# Mutating a nanobody against a TetR family regulator

The target, a TetR family regulatory protein from Actinomycetes: MVVQEATLLEVATRTLLAQPSASLGEIAEAAGISRTTLHARFPTREALLAAMAHDAMDVIETVYAGSGLDSDAPVESVLGRVVDGILPLGPRVEFLLRERSLDTQTSVTERYDRLDAPLIGYLERAQSRGELGREIPAWWIAWALLGTVHTAWEAVADGRLAVRDAPRLILAILLNGIRP

The starting nanobody: QVQLVESGGGSVQAGGSLRLSCVASGDTSSILGMGWFRQAPGKEREGVAALRTGSGTTYYADSVKGRFTVSLDNAKNTVYLQMNSLKPEDTALYYCAASTFRFFLRLYPDVYAYWGQGTQVTVSA

Here is the predicted structure of the unmutated complex.
């Protein structure tokens, strides 16, 4: 049986978040494949972790590509699509945040620094056309947005927030601020 | 705590070269990125070049690409900026900076927590 690599890497992500010490054998079992099959694809744990990081970034980039970040569409609609797409990616985002061994891999860290460039670029253009204020740097707006989405994902996963309410609450806080 | 000390500044004619050095000391194991910024009189501080200490990935401002090279000597905890083909517009106070931030390591000053005192570079026409 052939398991698509994306499905395997998603299972591996969830398995390692639940059990950080999981062996390659335990990951293979969770994915429904043999240890030999997994090892043939990923000869080392480091190779598997790098593949998981690239998979996470591929999916995030796909969300960005579908959100209208290369357009001048209104901020509410574009950021709404970003939120809707990123919110369910919480396990992948959590993996990237927790897996420090990746910090020494050039291919991974180069992508870290480029991953959010489309979002930052869109926000800079929105500031230039007057739709957003210029007092807050675009990279900080992007960081705050993504951090708030991740926090919302944790609240949803913990049963404290309904998934259907999260996008509205995230955008309300970010776009209107907390100023009295 | 991280301390950063720059050296190597000076005066050169246009077309000349300089090599800046920055020695990091203190809790250097927490440093994930190091970079060079510059500030000309009356202007805002701008990013010049940076690198990630772990992977060696480098970043350059467009205005210096092909002319400047940033590098790291891990054994000496020292970052270098080799500046070639210098122009009068490169005249500025050059700062070394260090970041502990895993993400968004860019030429944006706000992601750098530690700063040196600066070393002056003057390029005459």
């Amino acid at each position: 049986m052939v398991v698509q690599e994306a499905t395997l890497l998603e299972v591996a992500t969830r398995t390692l978040l639940a059990q950080p010490s999981a062996s390659l054998g335990e990951i293979a079992e969770a994915a429904g494949i043999s240890r030999t099959t997994l090892h043939a694809r990923f000869p080392t744990r480091e190779a598997l972790l790098a593949a998981m990081a690239h998979d996470a970034m591929d999916v995030i980039e796909t969300v960005y590509a579908g959100s209208g970040l290369d357009s001048d569409a209104p901020v509410e609609s574009v950021l709404g699509r970003v939120v809707d797409g990123i919110l369910p990616l919480g396990p992948r985002v959590e993996f990237l945040l927790r897996e420090r061994s990746l910090d020494t891999q050039t291919s991974v860290t180069e992508r870290y620094d480029r991953l959010d460039a489309p979002l930052i670029g869109y926000l800079e253009r929105a500031q230039s056309r007057g739709e957003l204020g210029r007092e807050i740097p675009a990279w900080w707006i992007a960081w705050a947005l993504l951090g708030t989405v991740h926090t919302a994902w944790e609240a949803v996963a913990d049963g404290r927030l309904a998934v259907r309410d999260a996008p509205r609450l995230i955008l309300a806080i970010l776009l209107n601020g907390i100023r009295p | 705590q991280v301390q950063l000390v720059e050296s190597g500044g000076g005066s050169v004619q246009a077309g000349g070269s300089l090599r800046l050095s920055c020695v990091a000391s203190g809790d250097t194991s927490s440093i994930l990125g190091m970079g060079w910024f510059r500030q000309a009189p009356g202007k805002e501080r701008e990013g010049v070049a940076a690198l990630r200490t772990g992977s060696g990935t480098t970043y350059y401002a467009d205005s210096v690409k092909g002319r400047f090279t940033v590098s790291l000597d891990n054994a000496k905890n020292t970052v270098y900026l080799q500046m070639n083909s210098l122009k009068p517009e490169d005249t500025a106070l050059y700062y070394c900076a260090a970041s502990t931030f895993r993400f968004f390591l860019r030429l944006y000053p706000d992601v750098y927590a530690y700063w040196g005192q600066g070393t002056q570079v003057t390029v005459s026409a």

The site is mostly helical. It mixes the target's hydrophobic L97, Y112, W139 and W143 with its acidic D103, E110, D113 and D116, and the nanobody approaches mainly through CDR2 and CDR3. Numbering is sequential along each chain, without antibody conventions.

All structures and binding effects here come from computation, not experiment. Each round mutates the parent sequence, the best nanobody so far.

## Round 1: G54->A and R106->K

What do an added methyl in CDR2 and a different cation in CDR3 do?

Prediction: a gain, giving a new parent sequence. A54 rests against the target's D103, which glycine only grazed. K106 packs against D113 instead of hydrogen bonding to its backbone, and the binder's F104 loses contact with D116. Either mutation could be responsible.

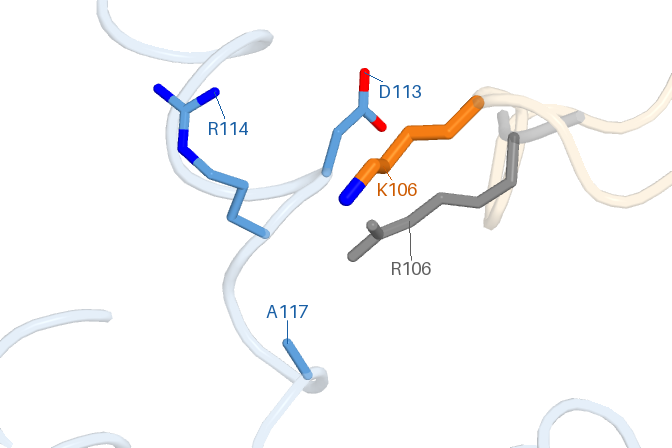
R106->K beside the target's D113, R114 and A117, with the old side chain gray, the new one orange and target residues blue. Each close-up shows one of several predicted models, with close polar atoms joined by dashes; some don't hold up in repeat predictions, and the text doesn't count them.

## Round 2: L32->G

What happens when this CDR1 side chain is removed?

Prediction: a large loss, and the complex cannot be placed reliably. L32 only brushes the target's R100, so contacts explain little. Glycine may loosen the loop.

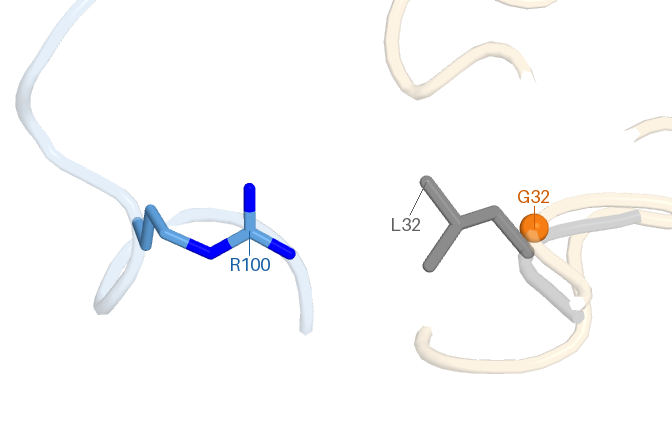
L32->G near the target's R100.

## Round 3: T57->Y and F104->H

How do a tyrosine in CDR2 and a histidine in CDR3 fare?

Prediction: affinity is much lower, with no dependable binding geometry. T57 hydrogen bonds to the target's T109, while F104 lies against I120, W139 and W143. Tyrosine may be too bulky, or histidine too polar for that greasy patch.

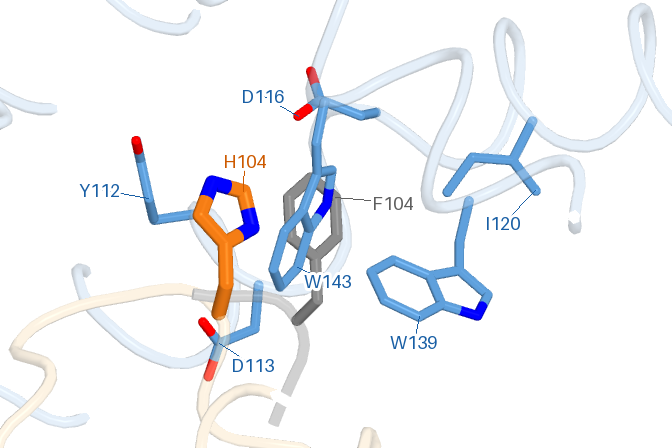
F104->H with the target's D116, I120, W139 and W143.

## Round 4: Y59->I

What follows from replacing a CDR2 tyrosine with isoleucine?

Prediction: affinity is higher, and I59 is kept. Surprisingly, it forms no lasting contact, whereas Y59 hydrogen bonded to the target's D113. CDR3 shifts: F104 gains Y112 and D116, and L105's backbone bonds to D113, while F101 and R102 lose some contacts. The benefit may be indirect.

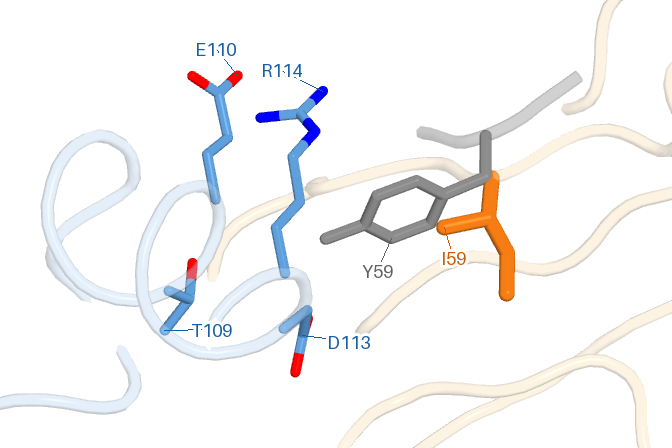
Y59->I near the target's E110, D113 and R114.

## Round 5: R52->Y and K106->D

What if two positive charges give way to a tyrosine and an acid?

Prediction: strongly deleterious, leaving the pose uncertain. In the parent sequence, R52 forms a salt bridge with the target's D113, and K106 now forms one with D116. Neither replacement can do so, and aspartate probably repels this acidic helix.

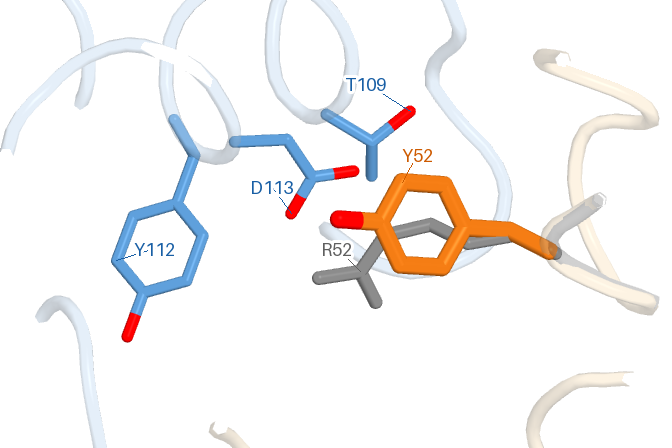
R52->Y overlaid on the earlier pose, with the target's T109, Y112 and D113.

## Round 6: K106->N and D110->Y

How does CDR3 respond to exchanging two charged residues for neutral ones?

Prediction: a large loss, without a trustworthy pose. The binder's D110 hardly reaches the target's W139, so it has little contact to lose. Asparagine cannot reproduce K106's salt bridge to D116, making it the likelier cause.

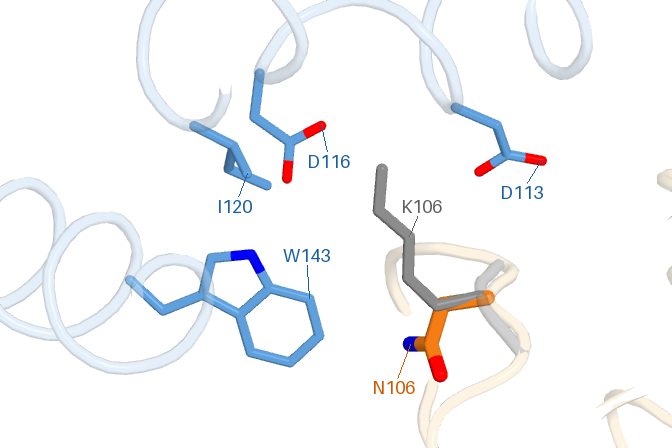
K106->N overlaid on the earlier pose, with the target's D113, D116 and W143.

## Round 7: T57->V, I59->Y and D110->Y

What do valine at 57 and tyrosines at 59 and 110 do together?

Prediction: beneficial, and all three carry forward. V57 gives up the hydrogen bond to the target's T109 and lies against T106 and E110. Y59 recovers its bond to D113, and Y110 settles against W139 and W143, a natural setting for a ring. No mutation earns sole credit, but this adds to the suspicion of N106 in round 6.

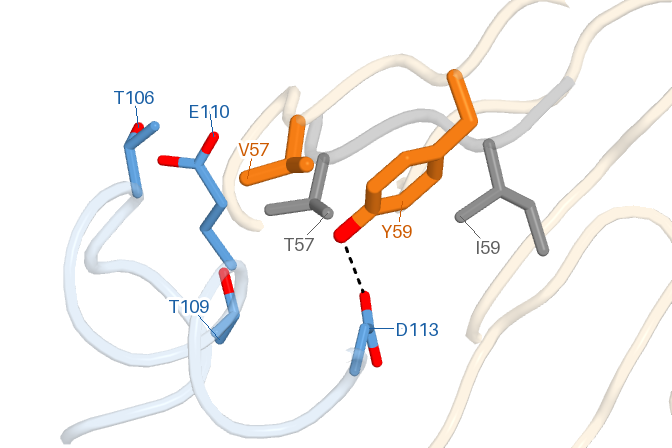
T57->V and I59->Y with the target's T106, T109, E110 and D113.

## Round 8: A54->K and S55->H

What is the effect of enlarging two neighbors in CDR2?

Prediction: highly unfavorable, with no reliable pose. A54 sits against the target's T104, while S55 hydrogen bonds to T109 and, through its backbone, to T106. This close approach may leave little room for larger residues.

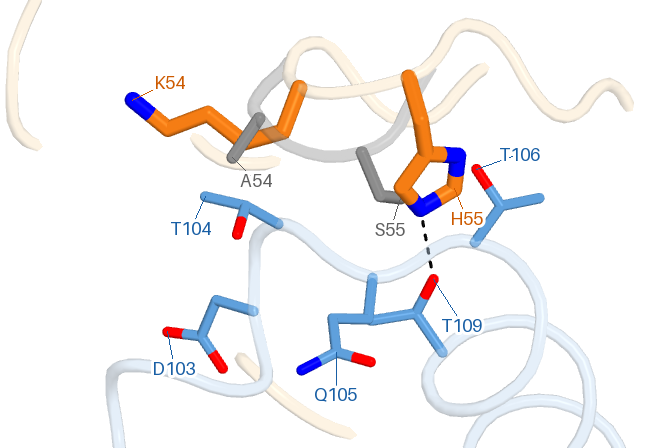
A54->K and S55->H with the target's T104, T106 and T109.

## Round 9: S55->I and F103->L

How do aliphatic side chains fare at these CDR2 and CDR3 positions?

Prediction: affinity falls sharply, and the placement is uncertain. Isoleucine lacks serine's hydroxyl for bonding to the target's T109. Leucine may also fill less of the space F103 occupies against L96, L97 and Y112.

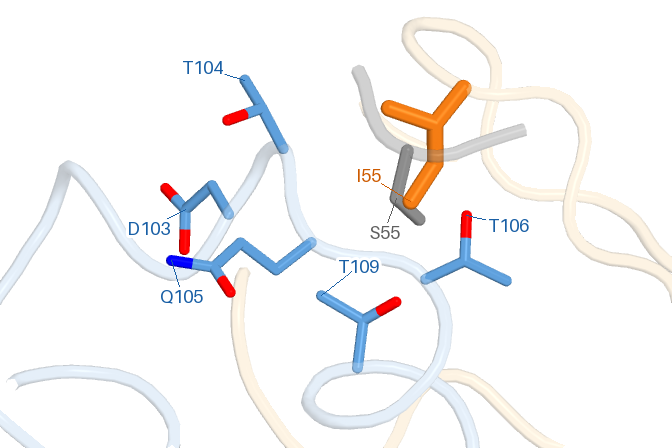
S55->I with the target's T104, T106 and T109.

## Round 10: A54->T and Y110->F

What if position 54 gains a hydroxyl and position 110 loses one?

Prediction: a large loss. T54 trades contact with the target's T104 for D103, hydrogen bonding to its backbone. F110 keeps W139 but loses W143, and the K106 salt bridge to D116 disappears. These CDR3 losses may outweigh the new bond.

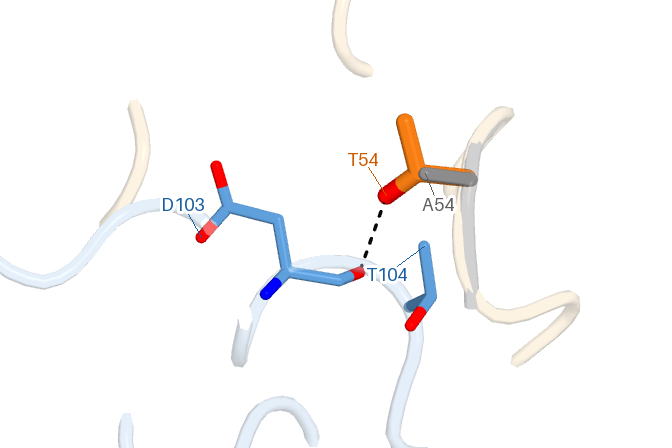
A54->T beside the target's D103 and T104.

## Round 11: V57->W and Y110->S

What comes of adding a ring in CDR2 and removing one in CDR3?

Prediction: strongly deleterious, with no settled geometry. Tryptophan may crowd the target's T106 and E110, where valine fits. Serine probably cannot span W139 and W143 as Y110 does.

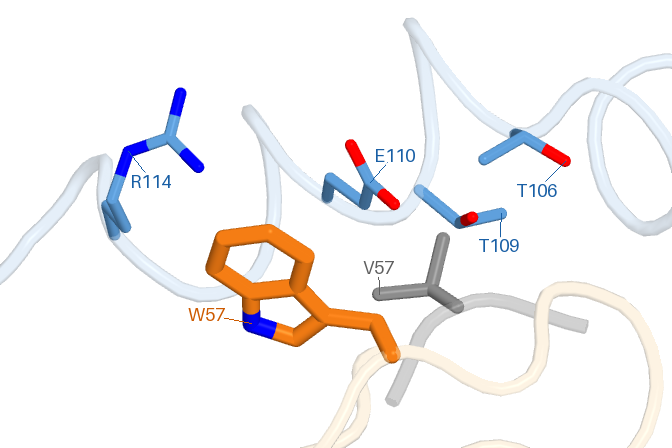
V57->W with the target's T106, T109 and E110.

## Round 12: S55->H, L105->H and Y110->S

How do two histidines and a serine affect the interface?

Prediction: affinity is far lower, and the pose is unresolved. The mutations remove S55's hydroxyl and Y110's ring, both of which engage the target. L105 bonds to the target's D113 through its backbone, so histidine's role there is unclear.

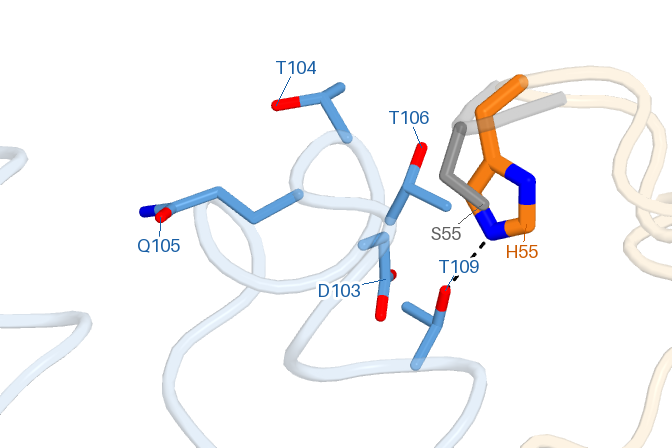
S55->H with the target's T104, T106 and T109.

## Round 13: R52->Q

What does a neutral, polar residue do in place of this CDR2 arginine?

Prediction: a large loss, with no reliable placement. R52 rests on the target's T109 and pairs with D113. Glutamine is shorter and uncharged, so this lone mutation suggests the salt bridge matters, consistent with round 5.

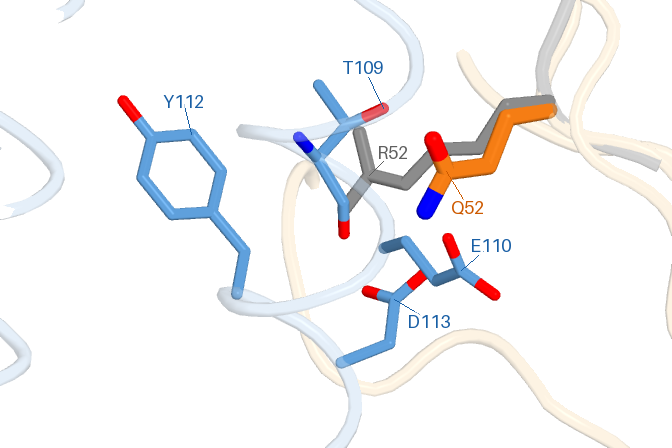
R52->Q overlaid on the earlier pose, with the target's T109 and D113.

## Round 14: S55->H and Y110->E

What happens when histidine at 55 is paired with glutamate at 110?

Prediction: very unfavorable. H55 hydrogen bonds to the target's T106 and the backbone of T104, but loses T109. The binder's E110 bonds to W139 but misses W143, and F104's backbone bond to D113 goes. The new polar contacts apparently do not compensate.

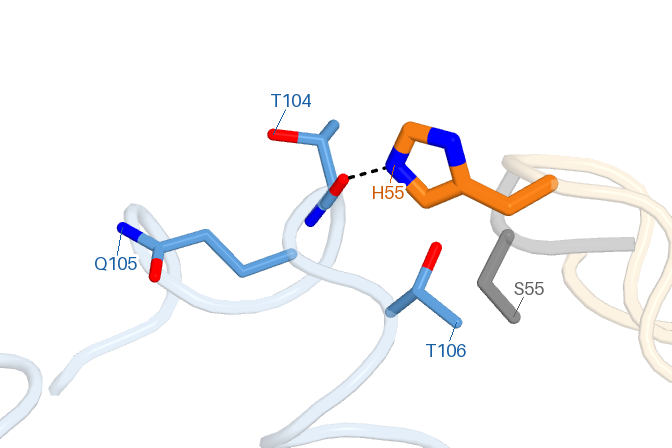
S55->H with the target's T104, Q105 and T106, the old binder overlaid on the new pose.

## Round 15: F104->Y and Y110->A

How does CDR3 fare with a hydroxyl added at 104 and a ring removed at 110?

Prediction: a steep drop in affinity. Y104 hydrogen bonds to the target's D116 but loses L115 and the backbone bond to D113. K106's salt bridge to D116 vanishes, perhaps through competition with the hydroxyl. Of the two tryptophans, A110 reaches only W139.

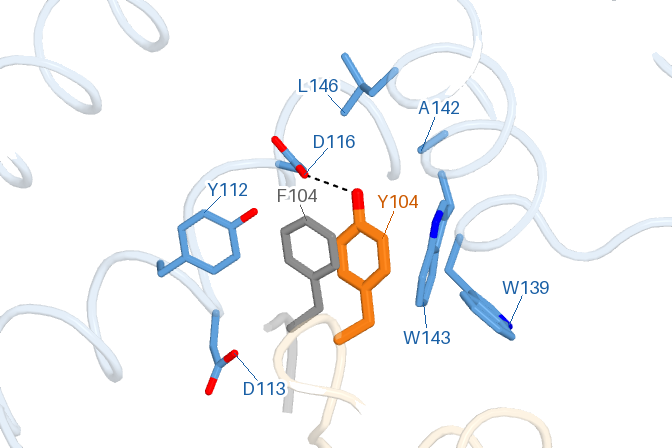
F104->Y with the target's D113, D116, W139 and W143.

## Round 16: L32->Y and F101->L

What do a tyrosine in CDR1 and a leucine in CDR3 bring?

Prediction: a gain, so both join the parent sequence. Y32 hydrogen bonds to the target's R100, where leucine made no lasting contact. L101 lies against W143 as phenylalanine did. The new bond is a plausible cause, though it is not tested alone.

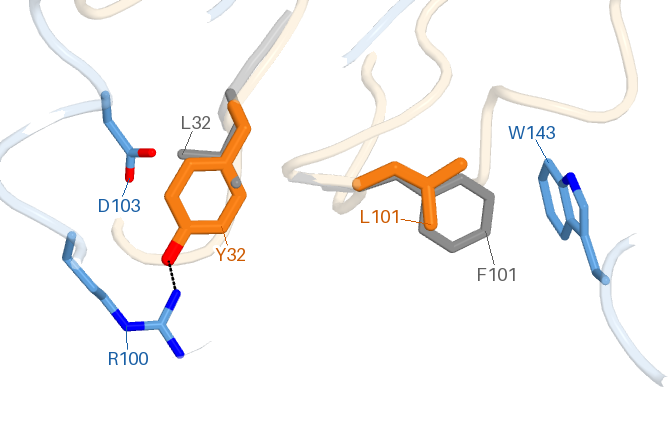
L32->Y and F101->L with the target's R100, D103 and W143.

## Round 17: Y32->F and Y59->K

What if these tyrosines become phenylalanine and lysine?

Prediction: a large loss, with an uncertain pose. F32 lacks the hydroxyl that bonds to the target's R100, and K59 replaces a partner of D113. Since isoleucine was tolerated at 59, losing that tyrosine is probably not the whole explanation.

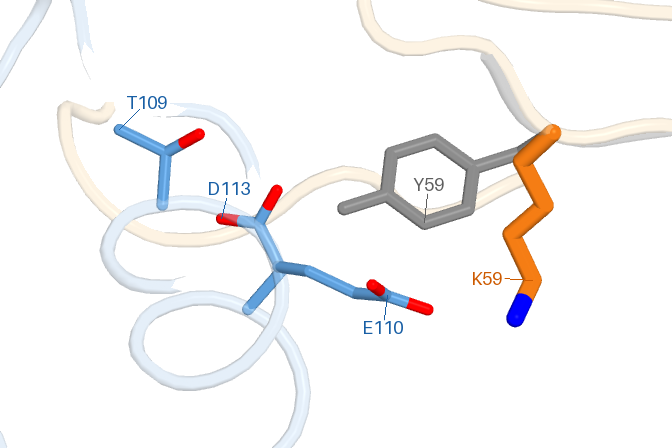
Y59->K overlaid on the earlier pose, with the target's T109, E110 and D113.

## The resulting nanobody

The best design comes from round 16: QVQLVESGGGSVQAGGSLRLSCVASGDTSSIYGMGWFRQAPGKEREGVAALRTASGVTYYADSVKGRFTVSLDNAKNTVYLQMNSLKPEDTALYYCAASTLRFFLKLYPYVYAYWGQGTQVTVSA

It carries L32->Y, G54->A, T57->V, F101->L, R106->K and D110->Y. Its predicted affinity is far higher than the starting nanobody's, and its interface is modelled with confidence.

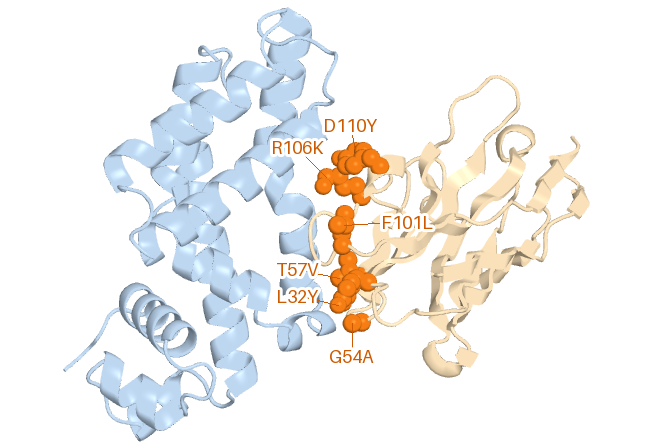
The final complex, with the target pale blue, the binder pale orange and side chains that differ from the start as orange spheres.

## What this target wants

The predictions favor positive charges facing the target's acids: the binder's R52 at D113, K106 at D116, and R102 at D103. R102, never mutated, also bonds to the backbone of L96, L97 and E99.

They favor hydrophobic CDR3 side chains too: F103 against the target's L96, L97 and Y112, L101 and F104 against W143, and Y110 across W139 and W143. In CDR2, compact A54, S55 and V57 suit the surface from D103 to E110. The binder's Y32 offers a hydroxyl to R100, while position 59 accepts tyrosine or isoleucine.

The models disfavor removing the charge at 52 or 106, enlarging 54, 55 or 57, making 104 more polar, replacing Y110, and putting glycine at 32. Only R52->Q and L32->G were tested alone among these, so the other cautions are less certain.